Reshaping a minibinder against a Flavobacteriaceae cupin protein

The target was a cupin domain-containing protein from Flavobacteriaceae: MKHSTILFVIVLFIAFNSTAQAQKKSTMAKMPSTKIISAVDVEEEIDGQSARVSTVEVTLQPKAESMPHRHPGPVYGYVLEGTYEFKVEGQPLRTLHPGDTFYEPLMALHEVGTNPSSNSITRVLAIVTHPRSAKNLVILEKAMEMAE

The starting design was a 71-residue minibinder: DELTIEELQVSNKIQQFLQYMFYLYKKGKEAGKSKETIFKEIEEELYEPLKNVLDEKEIKEFFDEFKSFFQ

A model of the two together, with the target as the first chain:
């Protein structure tokens, strides 16, 4: 009686988890995957406001690319693994390798963020100093050009 | 006002979905699809993944906000 109910739930749980994992991979592989690994409130201000420094790990599967976007504070980046094609407004297009660094000024348009490899991942560490009030660390550029 | 790191993670996941939705819109437009068709396809693909982060009311609001970029 109760044993049969428990077995039924366990089987459904296993099957559901497998399906969910497969669904997530197929949906998002073309976009950067990001994880905030730390967030520290600091004594300094940014943009006239109390600041937080958030450390973000960015993973790009082969050929993944970001959409044009901005950040609510300066970004200091470091390439951990793979090749990273990078362009921010006011700077030339760069091809970056492990150990290379990059900089995005506050609210500058990040135009290109691409893994050009067909078979290797790219990993980047991005350190963002932003207002503590910021609710989004990525601000997508309006898609007016695409909507026309 | 200020988000915890866990709340920032949720916000970050939502932004990843939004970025992917703009990518899908771009691809649909390049394929000659109507705006209505593209929106329908985006909603059909992403409804179930979004349920992991948002409830049904929030998902509707999220899709409506996305579509407002094209008004």
């Amino acid at each position: 009686m109760k044993h049969s109910t428990i077995l039924f739930v366990i089987v459904l749980f296993i099957a559901f988890n497998s399906t969910a994992q497969a669904q997530k991979k197929s949906t998002m592989a073309k976009m950067p995957s990001t994880k905030i690994i730390s967030a520290v409130d600091v004594e300094e201000e940014i943009d006239g406001q109390s600041a937080r420094v958030s450390t973000v790990e960015v993973t790009l599967q082969p050929k993944a690319e970001s959409m044009p976007h901005r950040h609510p504070g300066p970004v200091y980046g470091y390439v951990l693994e793979g090749t990273y094609e990078f362009k921010v407004e006011g700077q030339p297009l760069r091809t970056l390798h492990p150990g290379d660094t990059f900089y995005e000024p506050l609210m500058a348009l990040h135009e290109v963020g691409t893994n050009p490899s067909s078979n290797s991942i790219t990993r980047v560490l991005a350190i963002v100093t932003h207002p503590r009030s910021a609710k989004n660390l990525v601000i997508l550029e309006k898609a007016m050009e695409m909507a026309e | 006002d200020e988000l915890t790191i866990e709340e920032l993670q949720v916000s970050n996941k939502i932004q990843q979905f939004l970025q992917y939705m703009f990518y899908l819109y771009k691809k649909g437009k390049e394929a000659g699809k109507s705006k209505e068709t593209i929106f329908k396809e985006i909603e059909e693909e992403l409804y179930e993944p979004l349920k992991n982060v948002l409830d049904e009311k929030e998902i509707k609001e999220f899709f409506d906000e996305f579509k407002s970029f094209f008004q």

The binder's first helix lay along the target, from I36 and N136 at one end to M28, M31, M67 and L140 at the other, while its opening loop reached the target's R52, R132 and K135. All the structures and effects here were computed from models of the interface, and none was measured.

The first variant combined L8K, F17Y and Y20F. L8 had only grazed the target near I36, F17 had rested on the target's M28, and Y20 had touched its T27, M28 and M31, hydrogen-bonding to the T27 backbone. Predicted affinity fell. No reliable pose emerged, so the contacts could not say which swap was responsible.

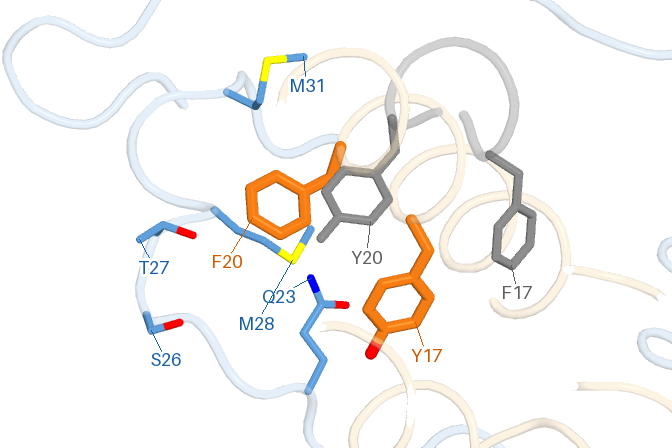
Y20F and F17Y near the target's T27, M28 and M31, with old side chains gray, new ones orange and target residues blue. The close-ups each come from a single predicted structure, whose polar contacts are dashed; the discussion ignores those that don't recur across predictions.

Next came N12L, K26H and L46I. N12 had hydrogen-bonded to the target's T34, K26 had brushed its M146, and L46 had made no lasting contact. Computed binding stayed about level. In a shifted pose, L12 lay against the target's I36 and V138, perhaps trading polar bonds for nonpolar contact of similar worth.

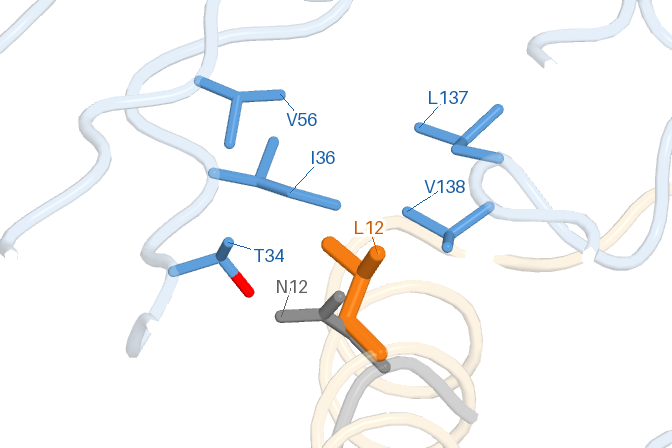
N12L by the target's T34, I36 and V138, with the old binder laid onto the new pose.

Q15S, Y25F and F70M followed. Q15 had hydrogen-bonded to the target's N136, whereas Y25 had hardly touched the target and F70 had no steady contact. Predicted affinity changed little. The short serine lost the bond, but the binder moved and its L8 and N12 met the target's I36, possibly compensating.

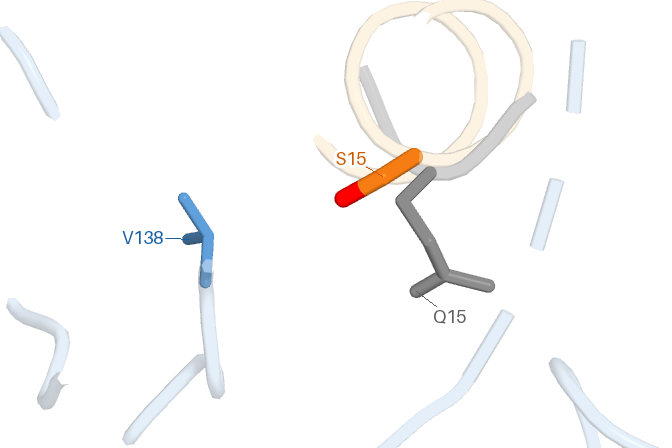
Q15S near the target's V138, with the old binder laid onto the new pose.

L18K and Q19M were tried together. L18 had leaned on the target's L140, and Q19 on its M31, M67 and L140, with a hydrogen bond to the M67 backbone. Predicted affinity rose, making this the best design so far. K18 still touched L140, while M19 gave up the bond and also reached the target's S66 and H69. Flexible, nonpolar methionine plausibly suited this greasy patch, though neither swap was tested alone.

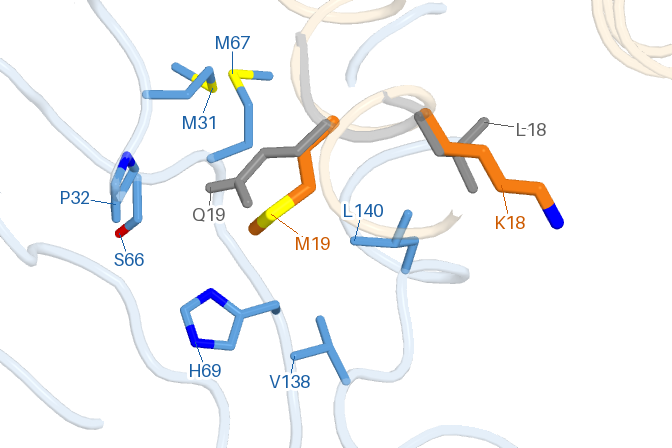
Q19M and L18K among the target's M31, S66, M67, H69 and L140.

On that design, Q16V replaced a glutamine hydrogen-bonded to the target's T34. Computed binding held steady. Valine settled on the target's M31, and the binder's N12 also let go of T34, so new packing may have just offset the lost bonds.

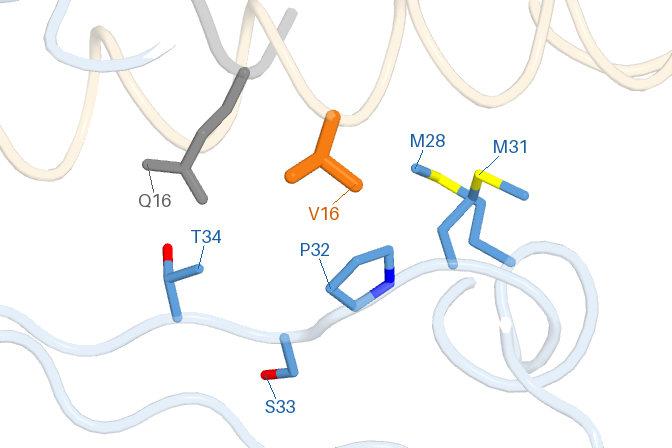
Q16V beside the target's M31 and T34.

Another variant paired L8Q with M19Y, changing the lightly engaged leucine and the methionine lying among the target's M31, M67 and L140. The result was essentially a tie in predicted affinity. Q8 hydrogen-bonded to the target's R52 and A134 backbone, and Y19 to its M67 backbone. The pose shifted, however, and the binder's I5 left the target's I36 and S38, which may have cancelled any benefit.

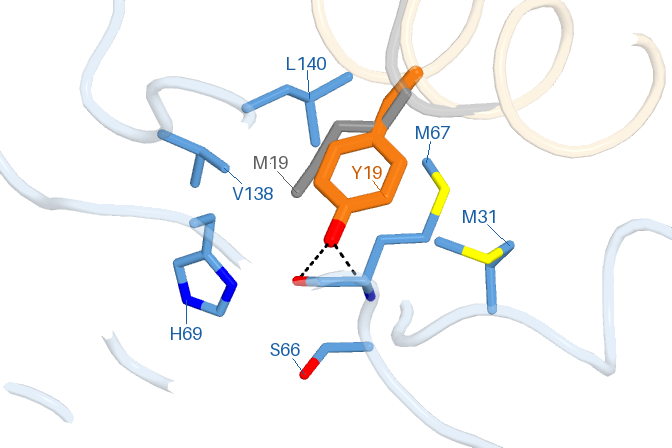
M19Y among the target's M31, M67, V138 and L140.

F22M changed a ring that had been resting on the target's M144. Computed binding went up, and the swap was carried forward. M22 lay on the target's M67 and L140, suggesting that its flexible chain could better reach the patch already used by the binder's M19.

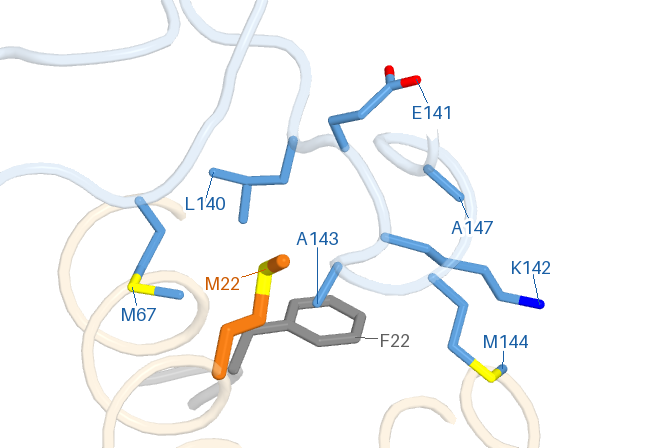
F22M near the target's M67, L140 and M144.

S11N altered a serine that hydrogen-bonded to the target's N136 and the backbone of its K135. Predicted affinity was much the same. Asparagine kept only the K135 bond, and the binder's Q15 also lost its bond to N136, so those links appeared dispensable here.

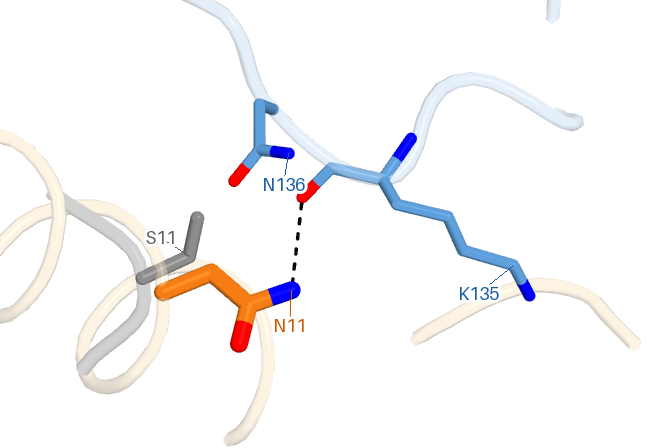
S11N beside the target's K135 and N136.

Then I5L was combined with M19Y. I5 had sat on the target's I36 and A39, and M19 in the patch around its M67. This time computed binding went down. Y19 hydrogen-bonded to the target's H69, but L5 only skimmed the surface, and the binder's E2 lost its salt bridge to the target's R52. A looser hold at that end might explain it, though the swaps could not be separated.

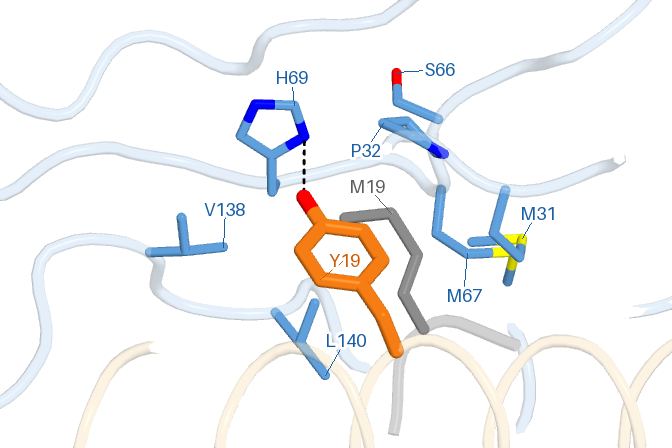
M19Y with the target's M31, M67, H69 and L140.

F17K and E61Y changed a ring touching the target's M28 and a glutamate with no lasting target contact. Predicted affinity dropped. Neither new residue engaged the target, and the binder's Q16 also left M28. Uncovering that methionine was a plausible cost, although E61Y may have contributed.

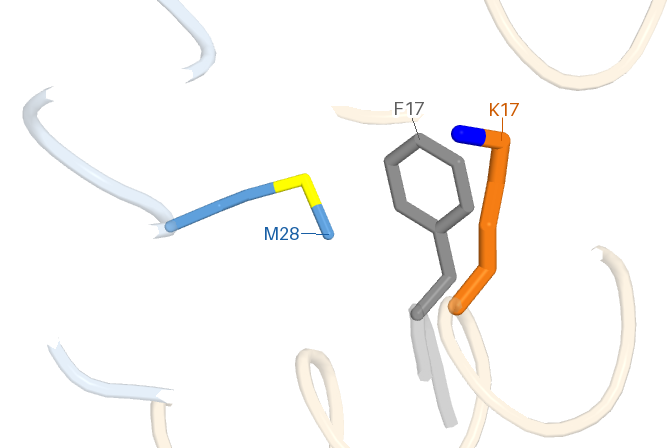
F17K near the target's M28.

N12L returned, now with M22F, which restored the original ring. N12 had been hydrogen-bonded to the target's T34, and M22 had touched its M67 and L140. Computed binding went up, and this became the best design so far. In a shifted pose, L12 met the target's I36, while F22 kept M67 and L140 and added M144. Since N12L had been in a neutral variant and phenylalanine had earlier lost to methionine, the gain probably depended on the combination or the new pose.

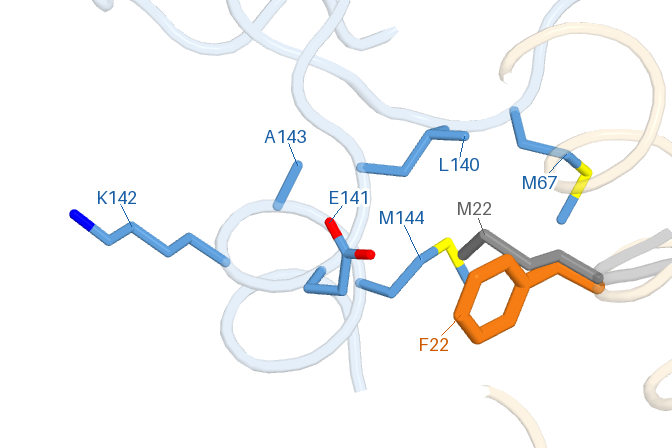
M22F among the target's M67, L140 and M144.

E65L changed a glutamate on the binder's third helix that had no steady target contact. Predicted affinity fell. The leucine made no contact either, but the binder shifted, its Q16 leaving the target's M28 and its M19 leaving M31. The effect seemed indirect, perhaps acting through the binder's own fold.

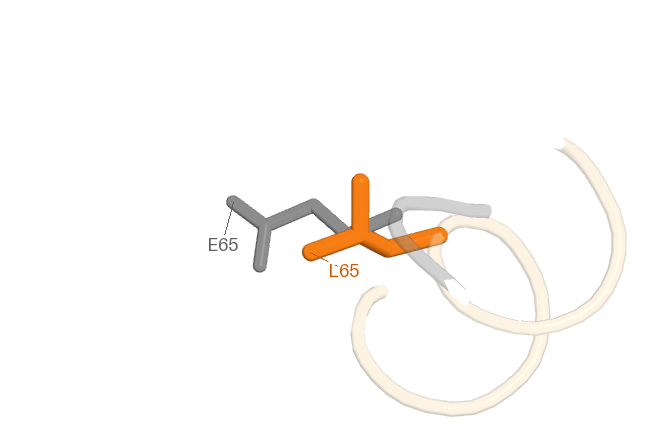
E65L, with no target residue close enough to be drawn.

I5L, K13Q and Q16D came next. I5 had touched the target's I36 and A39, K13 had grazed its M28, and Q16 had touched M28 and bonded to the P32 backbone. Computed binding hardly moved. L5 packed against the target's I36 and S38, and D16 hydrogen-bonded to its T34. Those contacts may have been balanced by the binder's F17 and M19 slipping off the target's M28 and M31.

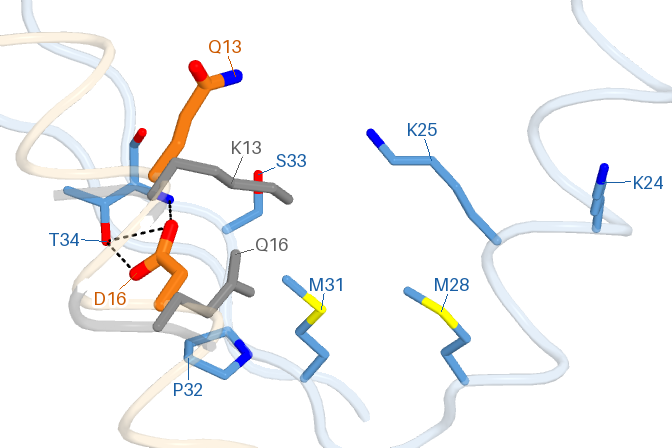
Q16D and K13Q near the target's M28, P32, S33 and T34.

A further variant carried E2Q, L3K and Y23F. E2 had formed a salt bridge with the target's R52 and touched R132, L3 had bonded to R52 through its backbone and rested on the target's K135, and Y23 had lain on its K30, M31 and M67. Predicted affinity fell sharply. F23 still touched the target, but Q2 and K3 did not. Removing a negative charge and adding a positive one beside such basic residues probably released the loop, though Y23F could have shared the blame.

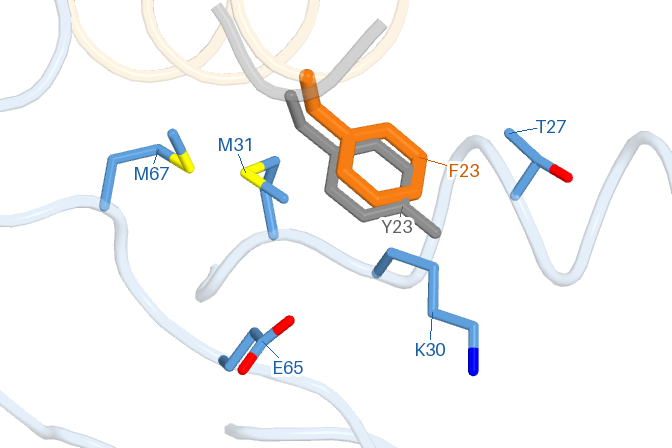
Y23F by the target's T27, K30, M31 and M67.

Q16V and Y20F were then joined by F62L. Q16 had touched the target's M28 and bonded to its P32 backbone, Y20 had bonded to its T27 backbone, and F62 had no steady contact. Predicted affinity rose, and all three swaps were kept. With the pose adjusted, V16 lay on the target's M31, P32 and T34, and F20 on its T27, M28, K30 and M31. Nonpolar packing seemed to suit this stretch, but Q16V alone had been neutral and Y20F had been in a losing variant, so no single swap earned the credit.

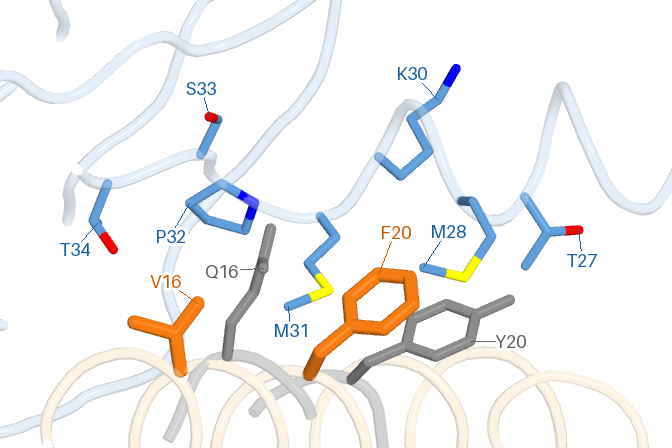
Y20F and Q16V along the target's T27, M28, K30, M31, P32 and T34.

E2D and K51L changed the glutamate paired with the target's R52, which also sat near its like-charged D41, and a lysine with no steady contact. Computed binding was about unchanged. D2 kept its touch on the target's R132 but lost both the salt bridge and the likely repulsion, which may have evened out.

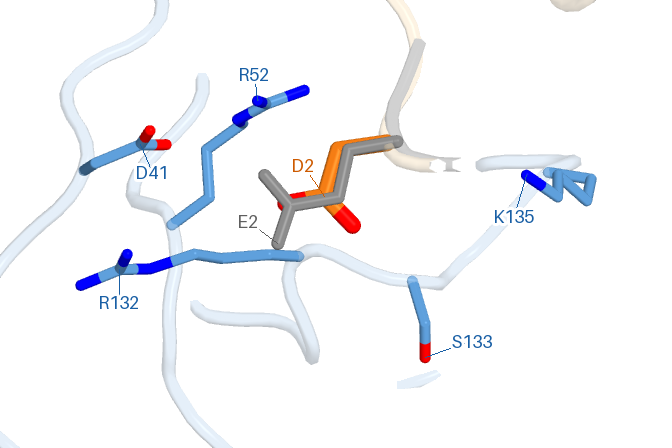
E2D among the target's D41, R52 and R132.

D1N altered the residue whose backbone hydrogen-bonded to the target's K135. Predicted affinity stayed put. N1 made no lasting contact, suggesting that this bond at the chain's tip mattered little.

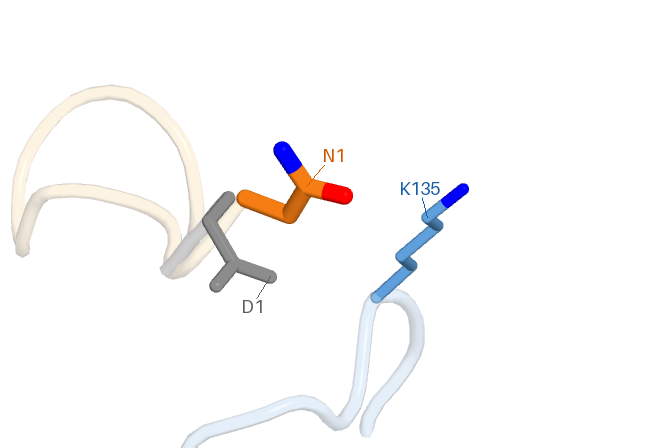
D1N near the target's K135.

E45L, E65L and F69K were made together. E45 had rested against the target's K24 and T27, while the binder's E65 and F69 had no steady contact. Computed binding went down steeply, and no trustworthy pose remained. E65L had already hurt by itself, and losing an acid beside a target lysine or disturbing the binder's fold might have added to that.

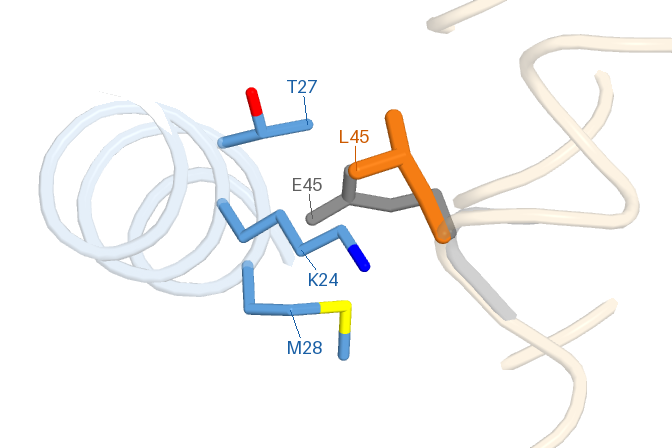
E45L near the target's K24, T27 and M28, with the variant laid onto the earlier design's pose.

S11N was tried again on the best design so far, where serine still bonded to the target's K135 and N136. Predicted affinity again showed no real change. Asparagine kept the K135 backbone bond, which apparently sufficed.

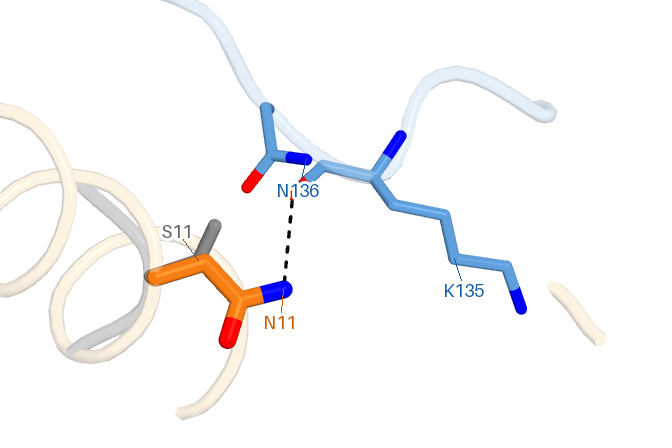
S11N next to the target's K135 and N136.

The best design overall carried N12L, Q16V, L18K, Q19M, Y20F and F62L, with F22 restored. Its interface was confidently modelled, and its predicted affinity was far above that of the start: DELTIEELQVSLKIQVFKMFMFYLYKKGKEAGKSKETIFKEIEEELYEPLKNVLDEKEIKELFDEFKSFFQ

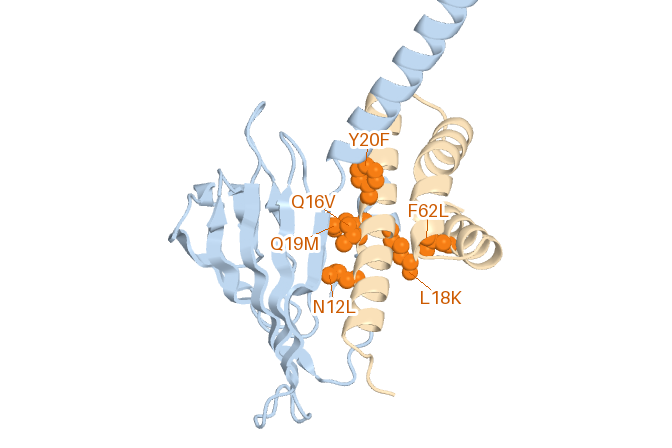
The whole final complex, with the target pale blue, the binder pale orange and side chains that differ from the start as orange spheres.

For this target, the predictions favored a largely nonpolar face on the first helix. That meant I5 and L12 against the target's I36, V16 and F20 around its M31, and M19 against its M67 and L140, with K18 accepted alongside. Position 22 took methionine or phenylalanine, depending on its surroundings. At the polar end, they favored an acid at binder position 2 and leucine at 3, facing the target's R52, R132 and K135, while serine or asparagine served at 11.

The predictions argued against leucine at binder position 65 and, less certainly because the swaps came in groups, against lysine at 3, 8 or 17 and leucine at 45. Extra hydrogen bonds did not reliably raise computed binding, and even a residue away from the interface could lower it.